Shaping a nanobody against a bacterial DUF5615 protein

How do you grip a strand that carries both oily side chains and positive charges? That was the problem posed by this site on a bacterial DUF5615 domain-containing protein, where isoleucines lay between arginines and a serine, with a helix nearby. Every structure here was computed, and every effect on binding is a prediction rather than a measurement.

The target sequence: MRFKVDENLPSELVGDLHAVGHQAETVLEEGLVGSPDPTILERVKREGRILLTMDRGIADVRAYPPEHYPGIVLFRPRTSGRGTVLAFIRHHLPAVLQTDLAGHLLVISERSIRIR

The starting nanobody: QVQLVESGGGSVQAGGSLRLSCAASGKTSSINAMGWFRQAPGKEREGVAALNRKLGFTYYADSVKGRFTVSLDNAKNTVYLQMNSLKPEDTALYYCAATTRNVILDLEEDAYNYWGQGTQVTVSA

Folding the sequences together gives this model.
């Protein structure tokens, strides 16, 4: 699988995904503070990459129908501390890697994993 | 339709063990996930454990992690809750739940559209 790790996620995730045989890179756009959701989504569609993010704006399936994208994973942890966010995402990576994500939105919270 | 029947409830001393069973019947092939919920007197019903039927992933409430284990026997369409090291605060009416909705795993009630009638678990000090 090929992933794009959004700017608001811990960069350690790139190494984690590489260690289990997947391709991954971060979104690094200097000078573009608060890049619009459509720009990131067009980029991952063009690149054929699954987007990992915490941006709730891309969970609006009416604005961004998941069937048009290679896969979108929205993480919704209860805390915003970097270490706890990393631990939360690492705990759920097996569900991400074993779910057929193409054309789907996977929403992961502390108590819920749902697919749209 | 799906029907769920719980069994295995009862009374036990603190530190003891019980195993709950939930037999599913009807259109069981449409079930995506199953879970256990409980409601103590005067409290809201809360998620205890959940299991994805196909992938085998499990979630547990923090209050039961390390003590409770959820498992599934697909041949019997039966989900189990093994409860070890029971405490008086585990006293509750325990419900089995199932969902045919597009859910991978969930501890929230609104994910589930089929419910059993519950089985009582009482843990004395």
């Amino acid at each position: 699988m090929r992933f794009k790790v959004d700017e608001n996620l811990p960069s350690e995730l790139v190494g984690d995904l590489h260690a289990v045989g997947h391709q991954a890179e971060t979104v690094l756009e200097e000078g573009l503070v608060g890049s619009p959701d459509p720009t990131i989504l067009e980029r991952v569609k063009r690149e054929g990459r699954i987007l990992l993010t915490m941006d709730r704006g891309i969970a609006d399936v009416r604005a961004y129908p998941p069937e048009h994208y290679p896969g979108i994973v929205l993480f919704r942890p209860r805390t915003s501390g970097r270490g706890t966010v990393l631990a939360f995402i690492r705990h759920h990576l097996p569900a991400v890697l074993q779910t057929d994500l193409a054309g789907h939105l996977l929403v992961i919270s502390e108590r819920s994993i749902r697919i749209r | 339709q799906v029907q769920l029947v719980e069994s295995g409830g009862g009374s036990v001393q603190a530190g003891g063990s019980l195993r709950l069973s939930c037999a599913a019947s009807g259109k069981t092939s449409s079930i995506n996930a199953m879970g256990w919920f409980r409601q103590a007197p005067g409290k809201e019903r809360e998620g205890v454990a959940a299991l994805n039927r196909k992938l085998g992933f499990t979630y547990y409430a923090d209050s039961v992690k390390g003590r409770f284990t959820v498992s599934l026997d697909n041949a019997k369409n039966t989900v189990y809750l093994q409860m070890n090291s029971l405490k008086p605060e585990d006293t509750a009416l325990y419900y089995c739940a199932a969902t045919t909705r597009n859910v991978i795993l969930d501890l929230e009630e609104d994910a589930y559209n089929y419910w059993g009638q519950g089985t009582q678990v009482t843990v004395s000090a």

Numbering runs sequentially along each chain, without an antibody scheme. The nanobody's CDR3 loop ran along target residues Arg111 to Ile115, pairing backbone with backbone, while CDR2 reached the helix. Each step made one substitution in the baseline, the best nanobody up to that point.

1. We began with Ala33→Thr in CDR1, where the alanine had no steady contact with the target. The mutation was predicted to leave affinity about the same, so the baseline stayed. Threonine made no steady contact either, suggesting that this position lay outside the interface.

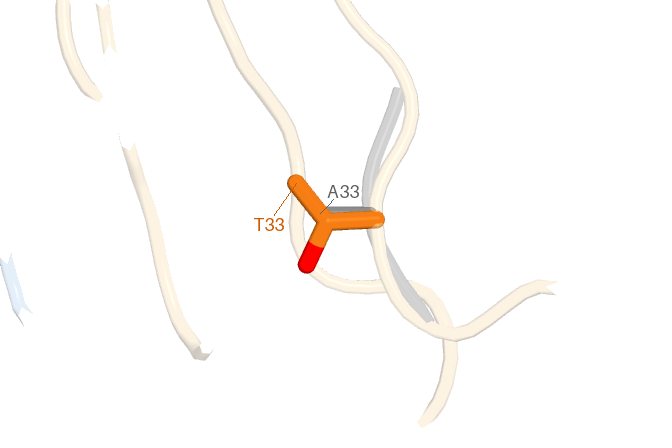
Ala33→Thr, with the old side chain gray and the new one orange; target residues, blue in these close-ups, are too distant to appear here. The close-ups each come from a single predicted structure, whose polar contacts are dashed; the text follows the consensus of the predictions, so the two can differ.

2. Phe57→Lys replaced a CDR2 ring that rested on Pro94, Ala95 and Gln98 of the target helix. The prediction marked this as a much worse binder. No reliable pose emerged; presumably a flexible, charged chain was a poor substitute on that largely nonpolar patch.

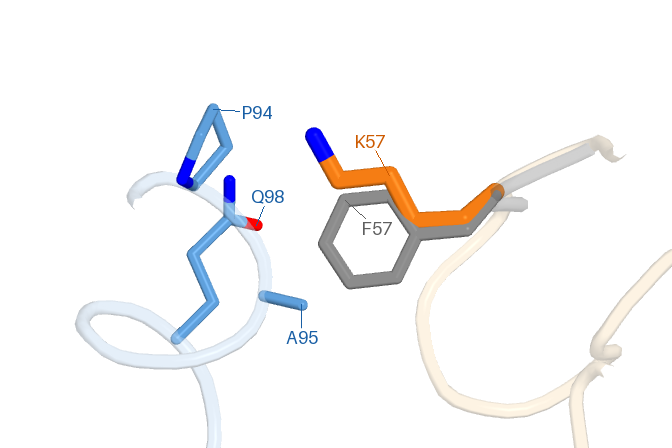
Phe57→Lys, laid onto the earlier design's pose, with target Pro94, Ala95 and Gln98.

3. Next came Asn102→Glu in CDR3. The asparagine lay against target Ile115 and hydrogen-bonded to its backbone. When glutamate was introduced, the modelled complex was weaker. The new residue only grazed Ile115 and the hydrogen bond was gone, perhaps because the longer chain fitted poorly.

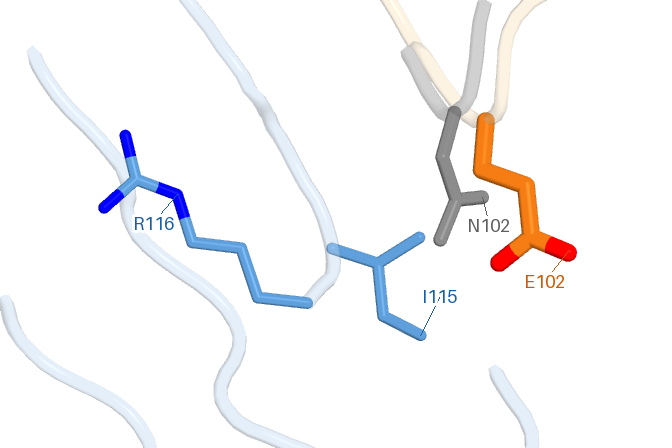
Asn102→Glu beside target Ile115 and Arg116.

4. Glu108→Met removed a carboxylate that formed a salt bridge with target Arg111. The substitution sharply reduced predicted affinity. The nanobody could not be placed with confidence, plausibly because neutral methionine offered the arginine no opposite charge.

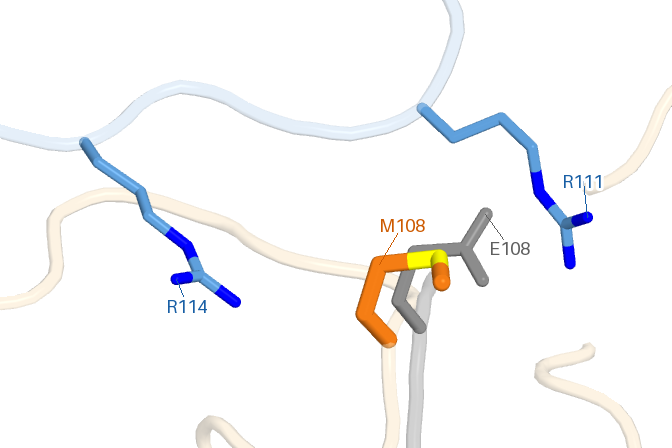
Glu108→Met with target Arg111 and Arg114.

5. Asp106→Ser changed a residue that touched and hydrogen-bonded to target Ser112 and formed a salt bridge with Arg114. The mutation boosted predicted affinity and became the baseline. Serine gave up the bridge but kept the Ser112 contacts. The nanobody's Glu108 switched from Arg111 to Arg114, and its Asn102 now paired with Ile115 through its own backbone. A small, neutral hydroxyl may have let the loop settle while another acid served the arginine.

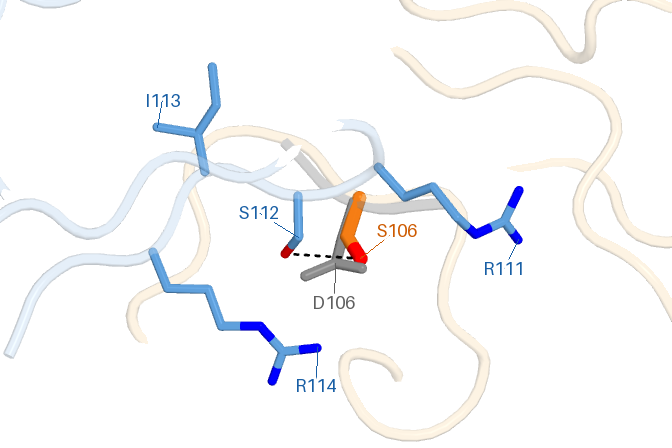
Asp106→Ser against target Arg111, Ser112, Ile113 and Arg114.

6. Leu105→Glu put a charge on a residue whose backbone hydrogen-bonded to that of target Ile113. On this baseline, the prediction was for a far worse binder. There was no dependable pose, and so no contacts to explain the loss.

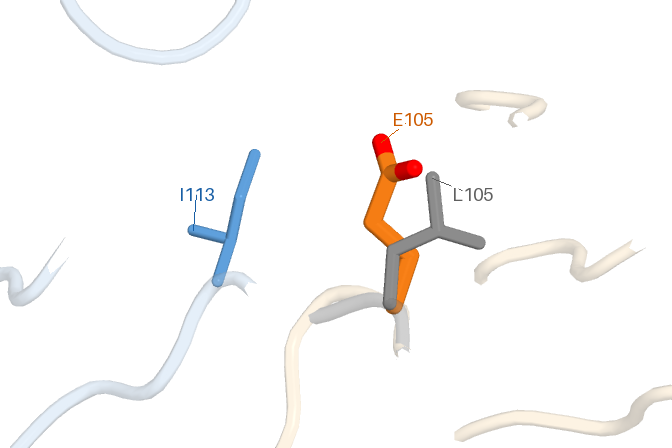
Leu105→Glu next to target Ile113.

7. Asp110→Arg reversed the charge of a nanobody residue salt-bridged to target Arg114. With arginine introduced, the computed complex was much weaker. The new side chain found no steady partner, and like charges probably repelled where opposite ones had attracted.

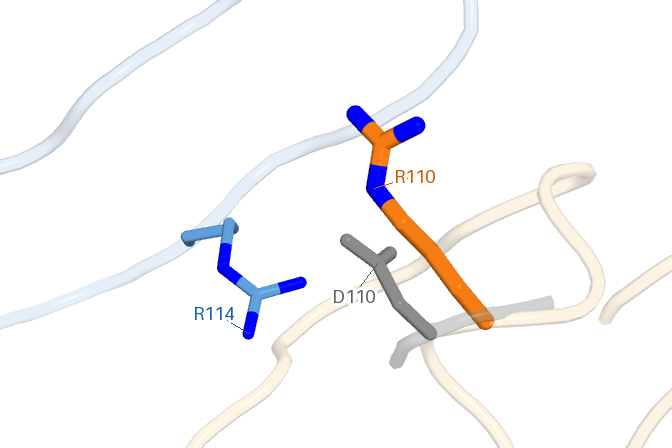
Asp110→Arg near target Arg114.

8. Back in CDR2, Tyr59→Leu replaced a residue that hydrogen-bonded to target His92 and lay across Arg111, Ser112 and Ile113. The substitution greatly reduced expected affinity. Leucine touched only Arg111, and the nanobody's Ser106 lost its hydrogen bond to Ser112. A side chain unable to hydrogen-bond seemed ill suited to this polar spot.

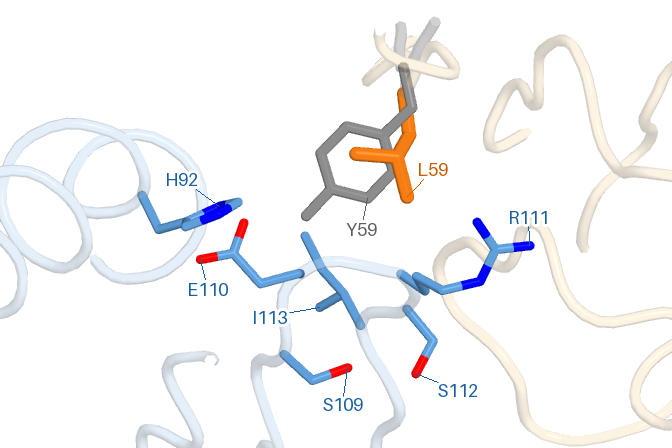
Tyr59→Leu with target His92 and Ser109 through Ile113.

9. Asn102→Ile altered the residue now packed against target Ile115 and paired with its backbone. The mutation severely compromised predicted affinity. Isoleucine kept the packing but lost the hydrogen bond; its branch close to the main chain may have disturbed the pairing.

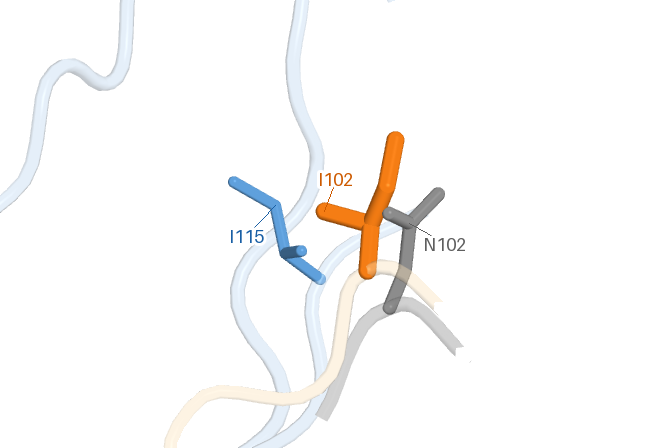
Asn102→Ile beside target Ile115.

10. Ser106→Val removed the hydroxyl from the residue that touched and hydrogen-bonded to target Ser112. The model rated it a much poorer binder. No trustworthy pose was found. Serine and aspartate had both offered Ser112 an oxygen, which valine could not, and that was the likely difficulty.

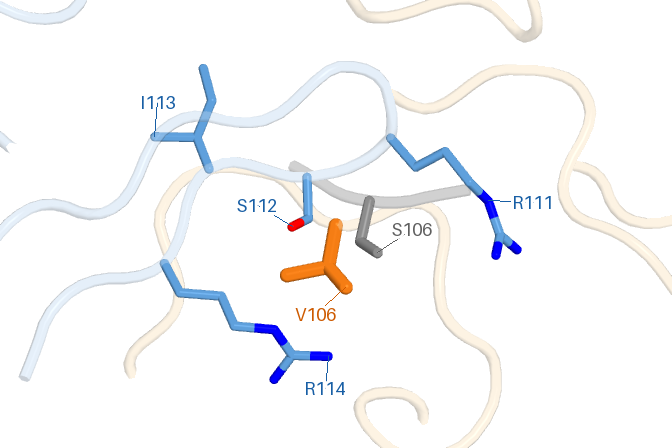
Ser106→Val against target Arg111 through Arg114.

11. Leu105→Phe enlarged the residue paired with the backbone of target Ile113. With the ring introduced, the predicted complex was about as tight as before, and the baseline stood. Phenylalanine kept the pairing and packed against His92 and Ile113, but the nanobody's Tyr59 lost its hold on His92, Ser112 and Ile113 and bonded to the backbone of target Glu110. Gains and losses may have cancelled.

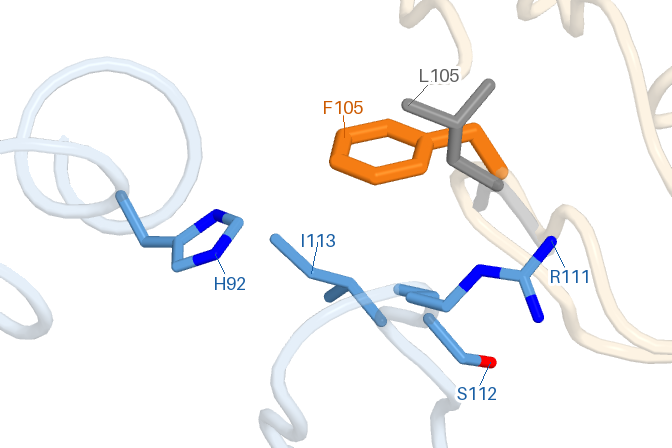
Leu105→Phe with target His92, Arg111, Ser112 and Ile113.

12. Asn102→Asp exchanged amide for acid at the contact with target Ile115. The substitution was roughly neutral for predicted affinity and was not kept. Both packing and backbone pairing survived. Since glutamate had fared worse on the starting design, shape appeared to matter more here than charge.

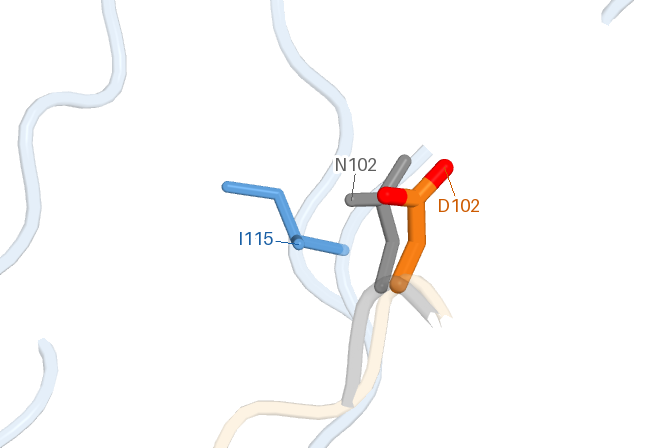
Asn102→Asp beside target Ile115.

13. Tyr59→Asn shortened the residue that bonded to target His92 and covered Arg111, Ser112 and Ile113. The mutation raised predicted affinity and was carried forward. Asparagine gave up those contacts and hydrogen-bonded to the backbone of target Glu110. Leucine, of similar size, had done badly, so the polar amide was the likely advantage.

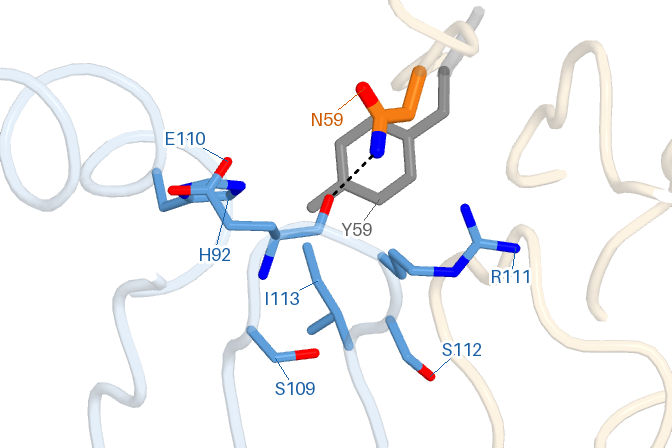
Tyr59→Asn with target His92 and Ser109 through Ile113.

14. Leu107→Phe changed a CDR3 residue that leaned on target Arg111 and hydrogen-bonded to it through the backbone. The prediction pointed to a worse binder. The backbone bonds remained, but the packing vanished, as did the bond from nanobody Asn59 to target Glu110. The ring may have been too bulky for this corner.

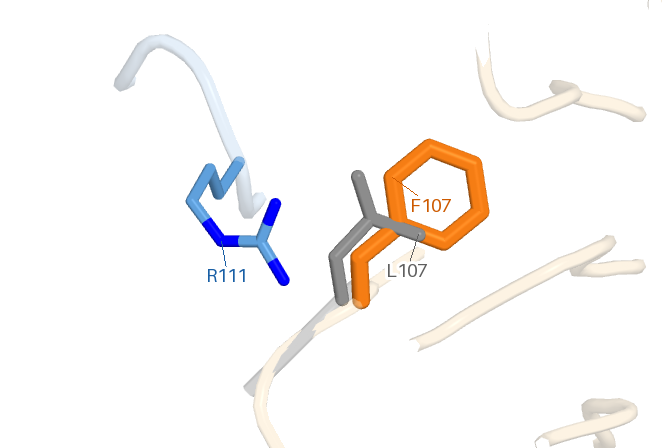
Leu107→Phe next to target Arg111.

15. Ala111→Leu enlarged a nanobody residue that only brushed target Arg114. When leucine was introduced, the modelled complex was far weaker. Leucine did pack against Arg114, but nanobody Glu108 swung back to target Arg111, Asn102 lost its pairing with Ile115, and Ser106 lost its bond to Ser112. The added bulk apparently unsettled the loop.

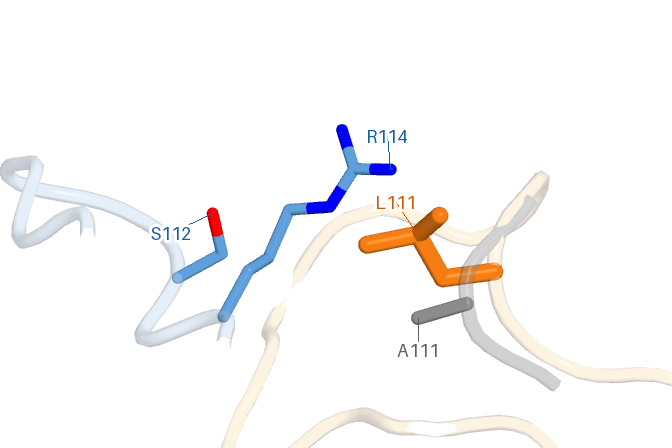
Ala111→Leu near target Ser112 and Arg114.

16. Ala111→Gly removed the methyl group from the same residue, at the edge of target Arg114. The substitution strongly reduced predicted affinity. Glycine still skimmed Arg114, but nanobody Ser106 again lost its bond to Ser112. Alanine may have steadied the loop, being stiffer than glycine and smaller than leucine.

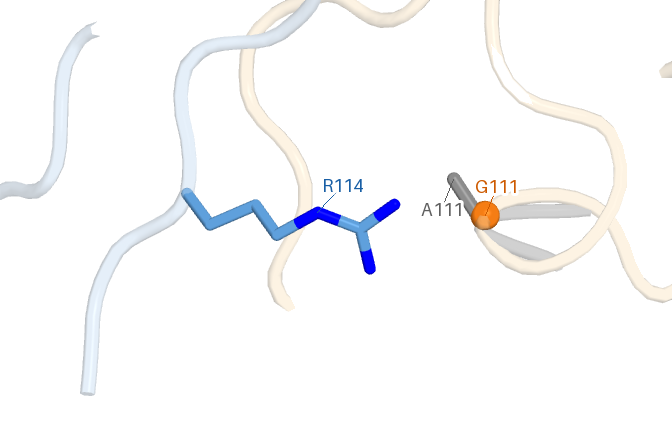
Ala111→Gly near target Arg114.

17. Asn102→Tyr placed a ring on the residue that packed against and paired with target Ile115. The mutation badly compromised expected affinity. Tyrosine kept those contacts and even reached target His104, so contacts alone did not explain the result, although it fitted a preference for short, polar side chains.

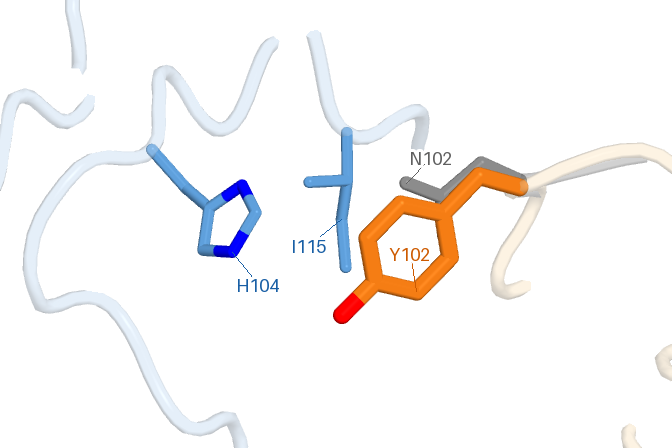
Asn102→Tyr with target His104 and Ile115.

18. Leu105→Glu was tried again, now with Asn59 in place and the leucine both packed against and paired with target Ile113. This time the prediction was for a better binder, which became the baseline. Glutamate kept both interactions, and nanobody Glu108 gained contact with Ser112. Only Tyr59→Asn distinguished this background from that of step 6, so the outcome appeared to depend on position 59. Removing the ring may have made room for glutamate, though the contacts did not establish that.

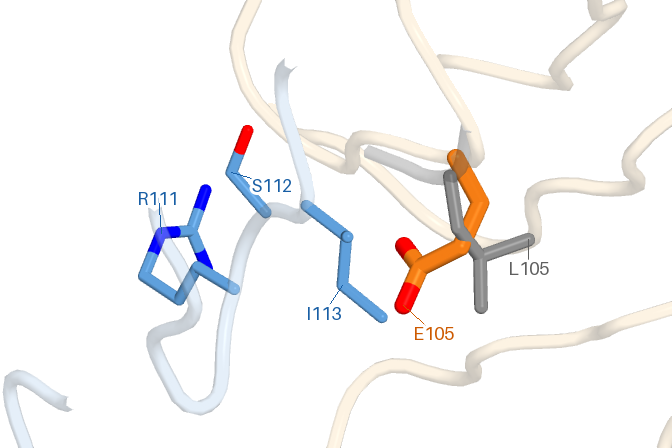
Leu105→Glu with target Arg111, Ser112 and Ile113.

The best design overall carried Tyr59→Asn, Leu105→Glu and Asp106→Ser. It was predicted to bind far better than the starting nanobody, with a confidently modelled interface.

Its sequence: QVQLVESGGGSVQAGGSLRLSCAASGKTSSINAMGWFRQAPGKEREGVAALNRKLGFTNYADSVKGRFTVSLDNAKNTVYLQMNSLKPEDTALYYCAATTRNVIESLEEDAYNYWGQGTQVTVSA

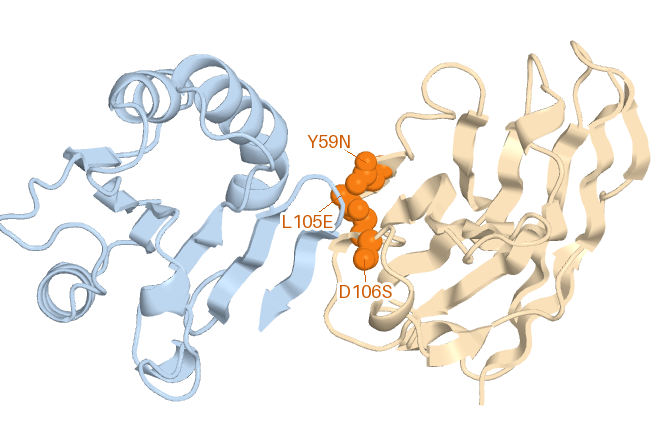
The whole final complex, with the target pale blue, the nanobody pale orange and the side chains that differ from the start as orange spheres.

So what did this target want? The predictions favored a CDR3 that paired its backbone with the target strand: Asn102 with Ile115, Ile104 and Glu105 with Ile113, and Leu107 with Arg111. They favored a short, polar side chain at nanobody position 102, serine at 106 facing target Ser112, leucine over phenylalanine at 107, and alanine at 111. Acids at 108 and 110 answered target Arg114. In CDR2, they favored phenylalanine at 57 against the helix and asparagine at 59 reaching the backbone of target Glu110.

The predictions disfavored lysine at nanobody position 57, loss of the acid at 108 or 110, nonpolar replacements at 59 and 106, longer or bulkier residues at 102, and either leucine or glycine at 111. Glutamate at 105 was favored alongside Asn59 and strongly disfavored alongside Tyr59, so those positions are best judged together.